User: The target is large ribosomal subunit protein uL10, possibly a single domain of it: MALTKEQKEKILKNLKEKIARRKAMIFVDFSGLKVKDLSDLRQRLKQAKSELLVAKKTLMKIAFKEVKVKTDPKEIKGEIALVFGFEDEISPAKVVYQFSQENENLEILGGYIESQKDEFLDAEKMITLGQLPTKKELLANLVRVFSAPTTNLVNVLEGNLKGLIYALSAIKR

The starting minibinder is: SLMKQYKKEQQKTIKKFFKERKKILEKNKNKPEKEKQKLIKKLMKKYIKKIFKLYDKYMKKFKKALQ

Here is the predicted structure of the unmutated complex.
């Protein structure tokens, strides 16, 4: 059923509001992704204070023009969706990257981050961003390290600082 | 490399935490364990803040290098 003018205006308003408050906006191709897998992705994104939004490319184009996003969504092949991150610039990229490693039907196409608001980051740069540690991951690791028994940590620090750094770096997920 | 510099500075900060924790435990060795833990908790909060400032500094540098 075709969308009414009122429905299109609501979708445009929603798009513009999310673009205005996002810290990251990632383009993904979800061609062939099954409903069950898409629901899984939405759940993971929700846990990261992020959201996947599917809209027609024509509506995306209108919203992008009004808020001065230079990407033309009609030039991107495939079924595209927007992943908005609202808490930080890294977490949405991590979720999408990890999901793409588990499911070949999701592909990262690139996107924008708040700190570089006019710079489109290609897929490779967005994937690199998704591999950086988040503050949440760092906090969990620090609490573990700082709470360890005194004798063991003093010996490790004095005897093998490489081992401690390696342990902190090896906590990847 | 930026990652090596970040890891080196993070390591130095963590080392300072353990040196200061050792001093607190030695100075308060005759006090109840609950009181010692309270002092260590305060130290942990101080150093988590320091490490987050370091993280923010290097995240800006990493993002700039992506351009």
């Amino acid at each position: 059923m075709a969308l009414t003018k009122e429905q299109k205006e609501k979708i445009l308003k929603n798009l513009k509001e999310k673009i205005a408050r996002r810290k990251a906006m990632i383009f993904v191709d979800f061609s062939g992704l099954k409903v069950k897998d898409l629901s899984d992705l939405r759940q993971r994104l929700k846990q990261a204070k992020s959201e996947l939004l599917v809209a027609k490319k024509t509506l995306m184009k209108i919203a992008f023009k009004e808020v001065k996003v230079k990407t033309d969504p009609k030039e991107i092949k495939g079924e595209i969706a927007l992943v908005f991150g609202f808490e930080d610039e890294i977490s949405p990229a991590k979720v999408v990257y990890q999901f793409s490693q588990e499911n070949e039907n999701l592909e990262i196409l690139g996107g924008y981050i708040e700190s570089q608001k006019d710079e489109f980051l290609d897929a490779e740069k967005m994937i690199t961003l998704g591999q950086l540690p988040t503050k949440k991951e760092l906090l969990a690791n620090l609490v573990r390290v700082f709470s360890a028994p005194t004798t063991n940590l003093v010996n490790v620090l004095e005897g093998n600082l490489k081992g401690l750094i390696y342990a902190l770096s090896a906590i990847k997920r | 490399s930026l990652m090596k510099q970040y890891k080196k500075e993070q390591q130095k900060t963590i080392k300072k935490f353990f040196k200061e924790r050792k001093k607190i435990l030695e100075k308060n060795k005759n006090k109840p364990e609950k009181e010692k833990q309270k002092l260590i908790k305060k130290l942990m909060k101080k150093y988590i803040k320091k490490i987050f400032k370091l993280y923010d500094k290097y995240m800006k540098k990493f993002k700039k290098a992506l351009q």

Model: All structures and effects on binding here are computed predictions, not measurements.

User: Can a candidate with Y55L in the binder's second helix out-bind the starting design?

Model: No, it is predicted to fall short. Y55 hydrogen-bonds to the backbone of target P133 and rests against P133, K135 and L138. Leucine, shorter and without a hydroxyl, reaches only L138, and the binder shifts. The starting design remains the template for further substitutions.

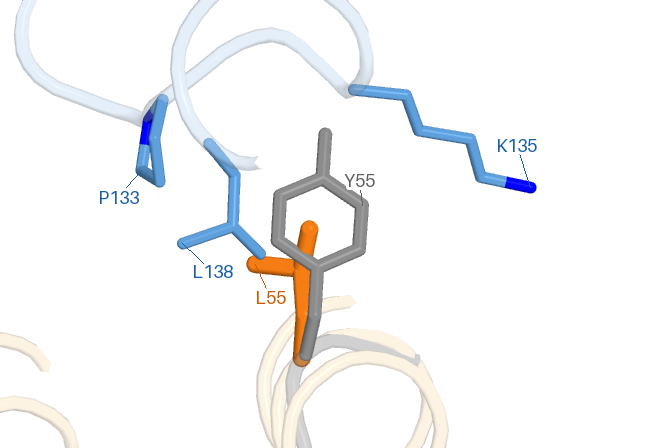
Y55L near target P133, K135 and L138, with the old side chain gray, the new one orange and target residues blue. These views use one predicted model apiece and draw its polar contacts as dashes; some don't hold up in repeat predictions, and the text doesn't count them.

User: Could K7E/F62I give the binder a tighter hold?

Model: Yes, the modelled hold is tighter. In the first helix, E7 gives up K7's contact with target I165, while in the second, I62 meets target L132 just as F62 does. These contacts don't explain the gain, and neither substitution can be credited alone. This candidate becomes the template.

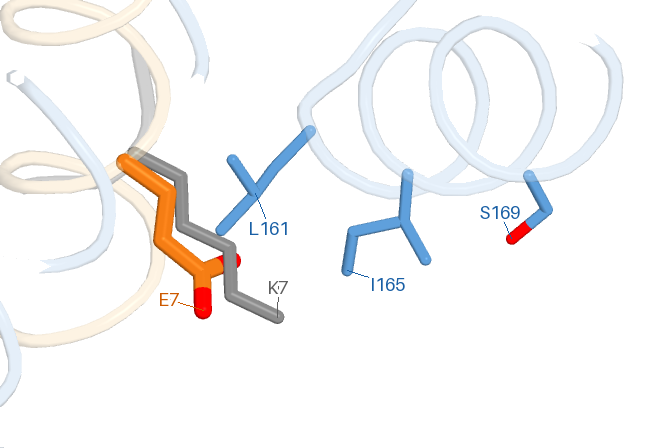
K7E with target L161, I165 and S169.

User: How would I62M/K63R change the interaction?

Model: It is predicted to weaken it greatly. M62 still touches target L132, and R63 preserves the lysine's salt bridge to target E89 and backbone hydrogen bond to target Q116. Nearby, binder Y55 loses target T134 and binder L66 loses target T128, suggesting a poorer fit along this stretch.

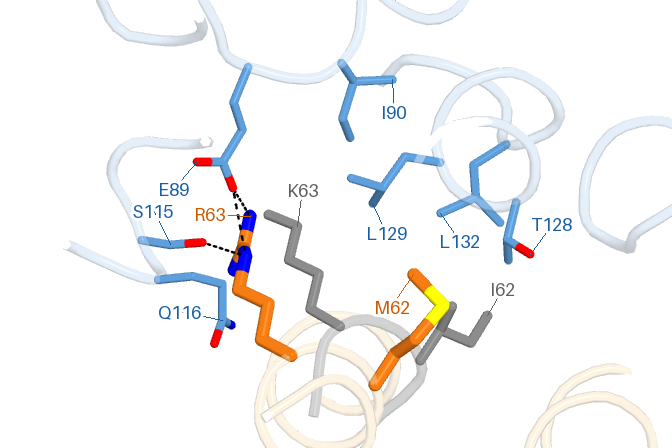
I62M/K63R with target E89, Q116 and L132 among the neighbors.

User: Can I14R, in the first helix, out-bind the template?

Model: Yes, in the prediction it can. I14 lies against target F146, whereas R14 finds no lasting partner and the binder repositions. Binder F17 gains target L153, and binder F18 and R21 reach target T151, though contacts with target A148, L157 and L161 go. The benefit probably comes from this new seating. I14R joins the template.

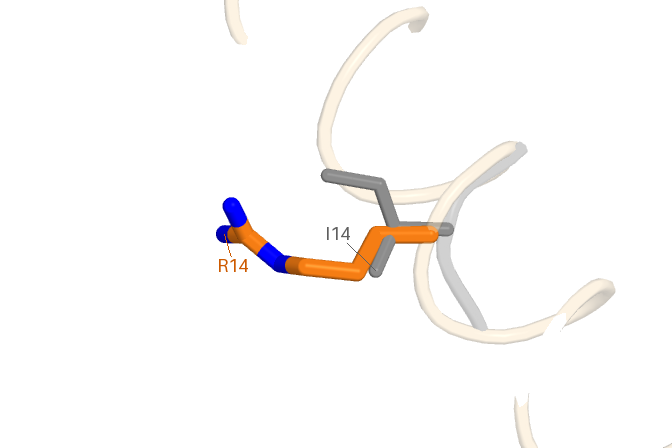
I14R, with the old binder overlaid on the new pose and no target residue near enough to draw.

User: Could I48V/K63R tighten the hold?

Model: No, a much looser hold is expected. The smaller V48 keeps target F146 and L168 but trades I165 for L142. R63 retains the salt bridge to target E89 while losing the lysine's packing against E89 and I90. Both poor arginine candidates suggest that charge alone is insufficient, though neither isolates K63R.

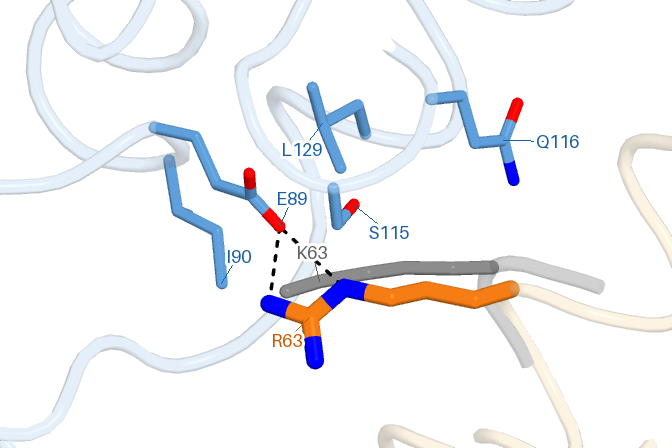
K63R with target E89, I90, S115, Q116 and L129.

User: How would K63H alone change the interaction?

Model: It would weaken it sharply, according to the prediction. Histidine is shorter and mostly uncharged, and keeps none of the lysine's contacts with target E89, I90 and Q116. The binder's first helix also loses contacts with target T151 and L153. Lysine's reach and charge both appear useful.

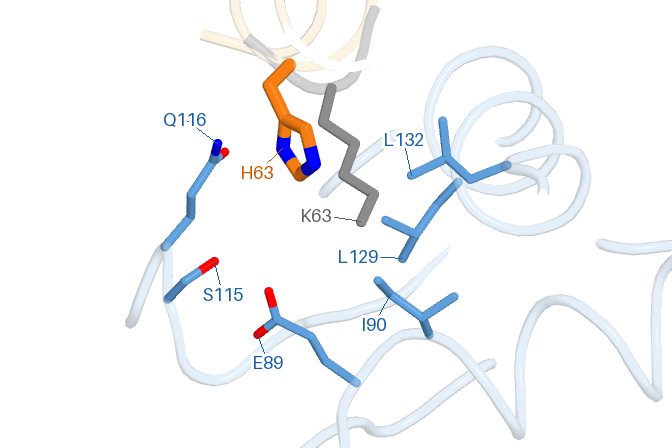
K63H with target E89, I90, Q116 and their neighbors.

User: Can Q10W beat the template?

Model: No, its predicted binding falls far short. Like the glutamine, W10 only grazes target L138, so the large ring adds no real packing. The binder moves, with its M3, F17 and F18 leaving target P133, L153 and T151 respectively. The added bulk may disturb how the first helix sits.

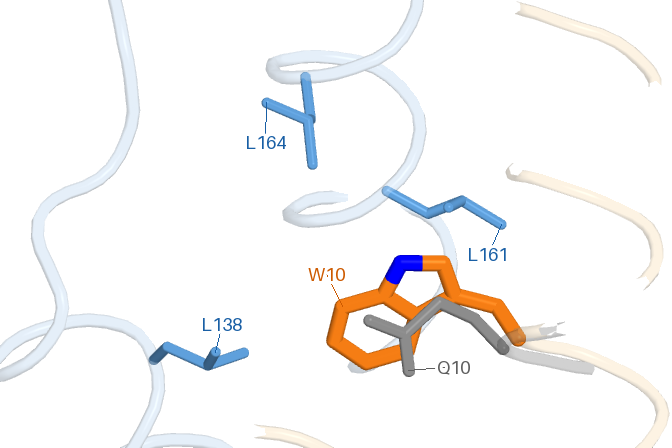
Q10W with target L138, L161 and L164, the old binder overlaid on the new pose.

User: Could L66N, near the binder's C-terminus, give a tighter hold?

Model: No, the computed hold is far looser. L66 nestles against target T128 and L129 and makes a backbone hydrogen bond with target K125. Polar asparagine merely brushes K125. New contacts from binder M3 and Y6 to target L132 apparently cannot replace that hydrophobic anchor.

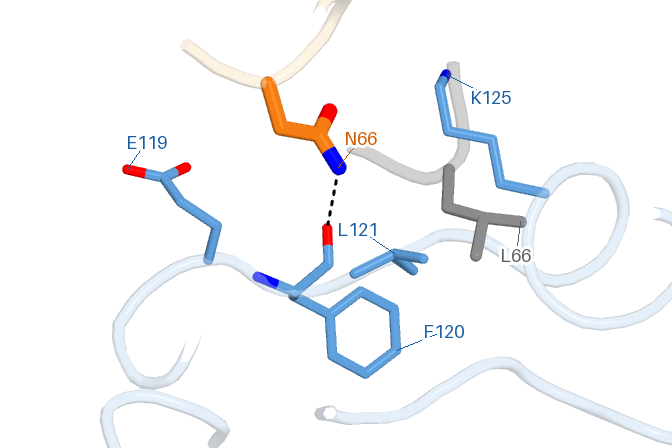
L66N with target E119, F120, L121 and K125, the old binder overlaid on the new pose.

User: What would K45H/L66R do to the interaction?

Model: It is expected to weaken it severely. K45 lies along target L164 and L168, while the shorter histidine reaches only L164. R66 loses all of the leucine's steady contacts, and the pose changes. This fits a preference for a nonpolar residue at binder position 66, although K45H may share the blame.

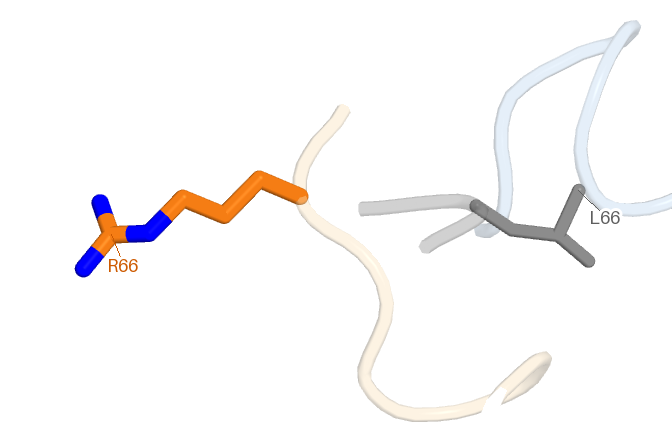
L66R, with the old binder overlaid on the new pose and no target residue within drawing range.

User: Can F17L/R21Q/K63L outdo the template?

Model: No, it trails far behind in the prediction. L17 keeps target F146 but loses L153, and Q21 loses the arginine's contacts with target T151 and L153. L63 retains the backbone bond to target Q116 but cannot form a salt bridge with E89. The binder shifts, and the cost cannot be divided among the substitutions.

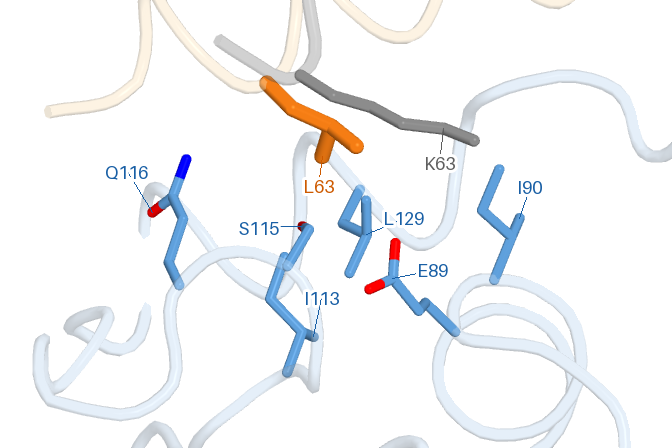
K63L with target E89, I90, Q116 and surrounding residues.

User: Could F17I/Y55W strengthen the binder's grip?

Model: No, the modelled grip is much looser. I17 keeps target F146 but exchanges L153 for V145. W55 still bonds to the backbone of target P133 and adds contact with I90, yet loses the bond to K135 and the packing on P133 and T134. The binder moves, and either substitution could be responsible.

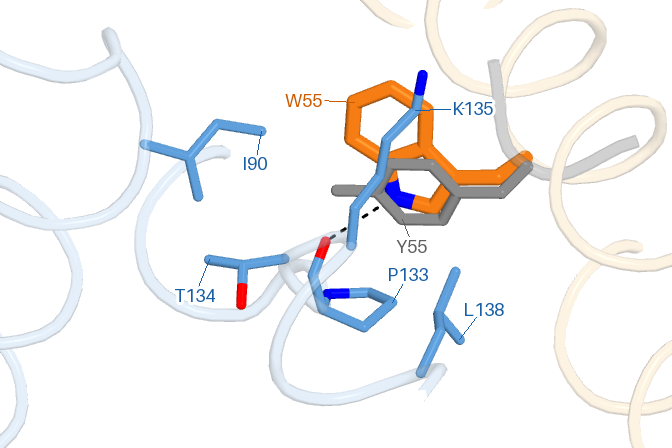
Y55W with target I90, P133, T134, K135 and L138.

User: How would F52V/Y55F affect the interaction?

Model: It is predicted to weaken it greatly, with a shifted pose. F52 fills a broad, largely hydrophobic site including target L138, L139, L142, I165 and I171, whereas valine only skims target K135 and L139. F55 preserves the tyrosine's ring contacts, but without the hydroxyl it loses the bonds to the target's P133 and K135 backbone. Both losses plausibly matter.

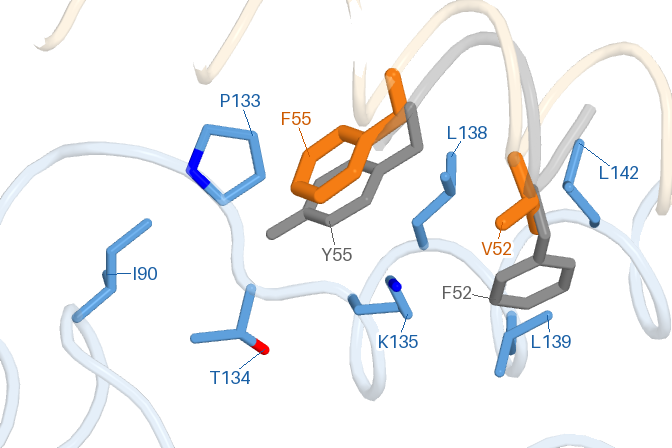
F52V/Y55F with target P133, K135, L138, L139, L142 and nearby residues.

User: Can Y55M on its own out-bind the template?

Model: No, it is predicted to fall far short, and its placement is too uncertain for contacts to be read. Methionine has neither the ring nor the hydroxyl that Y55 uses on the target's P133 to L138 stretch. Together with Y55L, this suggests that hydrophobicity is not enough here.

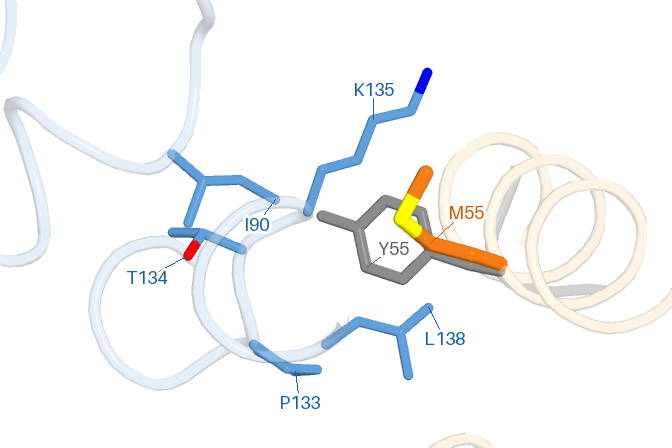
Y55M laid onto the earlier design's pose, with target I90, P133, T134, K135 and L138.

User: Could K63Y give a tighter hold?

Model: No, the predicted hold is looser, though the loss is milder than with histidine. Tyrosine hydrogen-bonds to target E89 and packs against E89, I113 and L129, which may partly compensate for the missing salt bridge and the lost bond to target Q116.

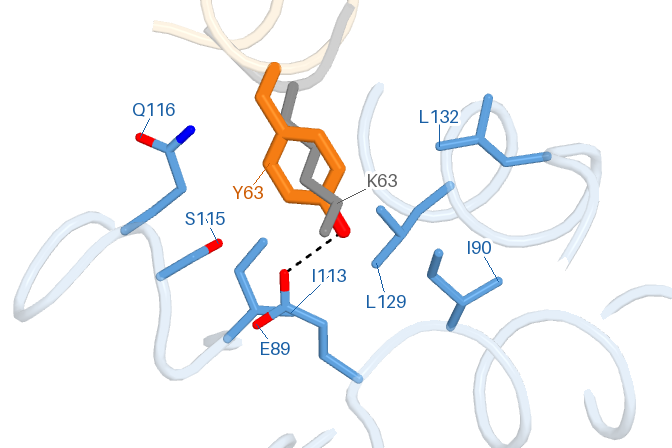
K63Y with target E89, I113, Q116, L129 and their neighbors.

User: How would K49Y/I51Q change the interaction?

Model: It likely wouldn't change it, as the predictions come out about even. Y49 touches target I171 where K49 touches L168, and Q51 keeps the isoleucine's contact with target L142 but not L138. These positions may be tolerant, or the effects may cancel. The template stays as it is.

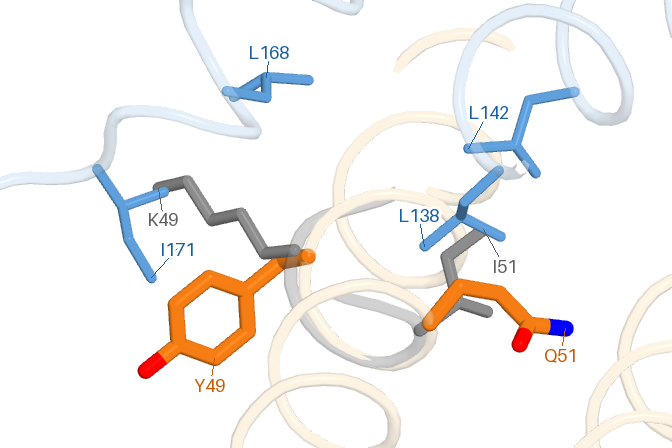
K49Y/I51Q with target L138, L142, L168 and I171.

User: Can K41L/K45P/K63F surpass the template?

Model: No, it is computed to fall short. L41 keeps target V156 but loses L157. P45 loses target L164 and L168, and proline may also strain the helix. F63 packs against target I90 and L129 but gives up the salt bridge to E89. The binder shifts, and no single cause can be picked out.

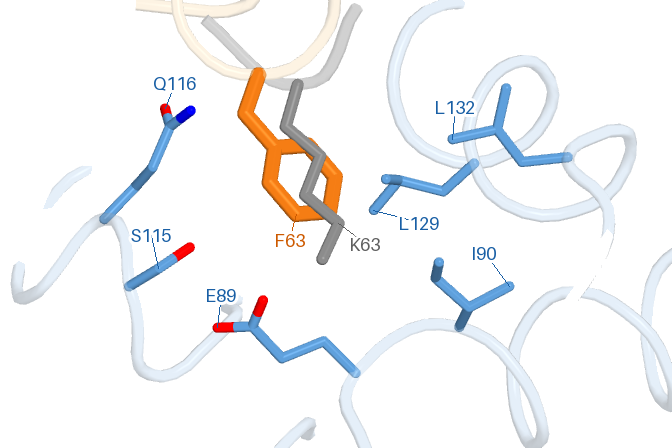
K63F with target E89, I90, Q116, L129 and adjacent residues.

User: Could R21M/K49E/K53D tighten the hold?

Model: Yes, a tighter hold is predicted. M21 gives up the arginine's bond to the target's T151 backbone but stays against hydrophobic L153. E49 leaves target L168 and grazes R173, while D53 forms a salt bridge with R173 where K53 has no steady partner. Swapping lysines for acids beside a target arginine plausibly helps, though no substitution is isolated. All three enter the template.

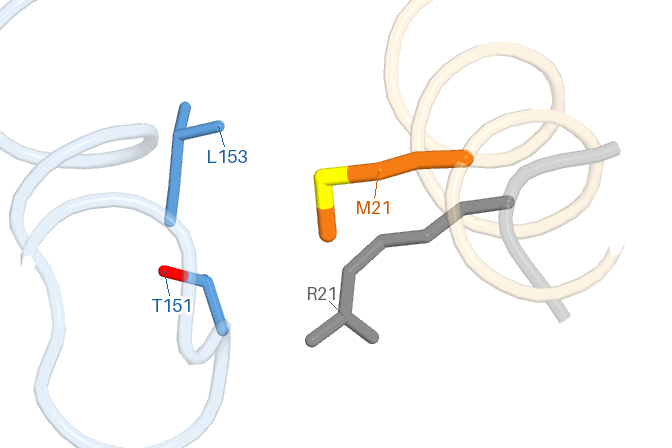
R21M with target T151 and L153.

User: Which design is best overall?

Model: The one carrying K7E/I14R/R21M/K49E/K53D/F62I, which has a confidently modelled interface and is predicted to bind far better than the start: SLMKQYEKEQQKTRKKFFKEMKKILEKNKNKPEKEKQKLIKKLMKKYIEKIFDLYDKYMKKIKKALQ

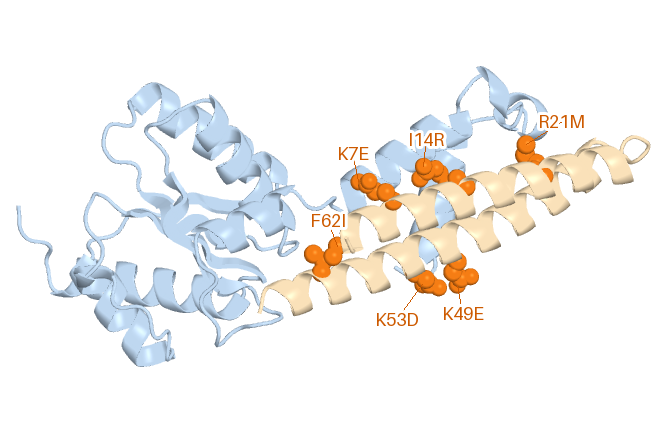
The whole final complex, with the target pale blue, the binder pale orange and side chains that differ from the start as orange spheres.

User: What does this target want from a binder?

Model: The predictions favor broad hydrophobic coverage with well-placed polar anchors. Binder F17, F18, M44, I48 and F52 cover the target's helical surface, including L138, L142, F146, L153 and L168. Large nonpolar side chains seem to suit these positions, although smaller ones at 17, 48 and 52 appear only alongside other substitutions.

Single substitutions give the clearest support for binder Y55, with its ring and hydroxyl against the target's P133 to K135 segment, K63, reaching target E89, and L66, against target T128 and L129. Arginine is favored over isoleucine at binder position 14, apparently for the seating it allows. The best design also places binder D53 and D56 by target R173, with D56 also pairing with target K135.

The predictions argue against replacing binder Y55 or K63, putting a polar residue at 66, or adding tryptophan at 10.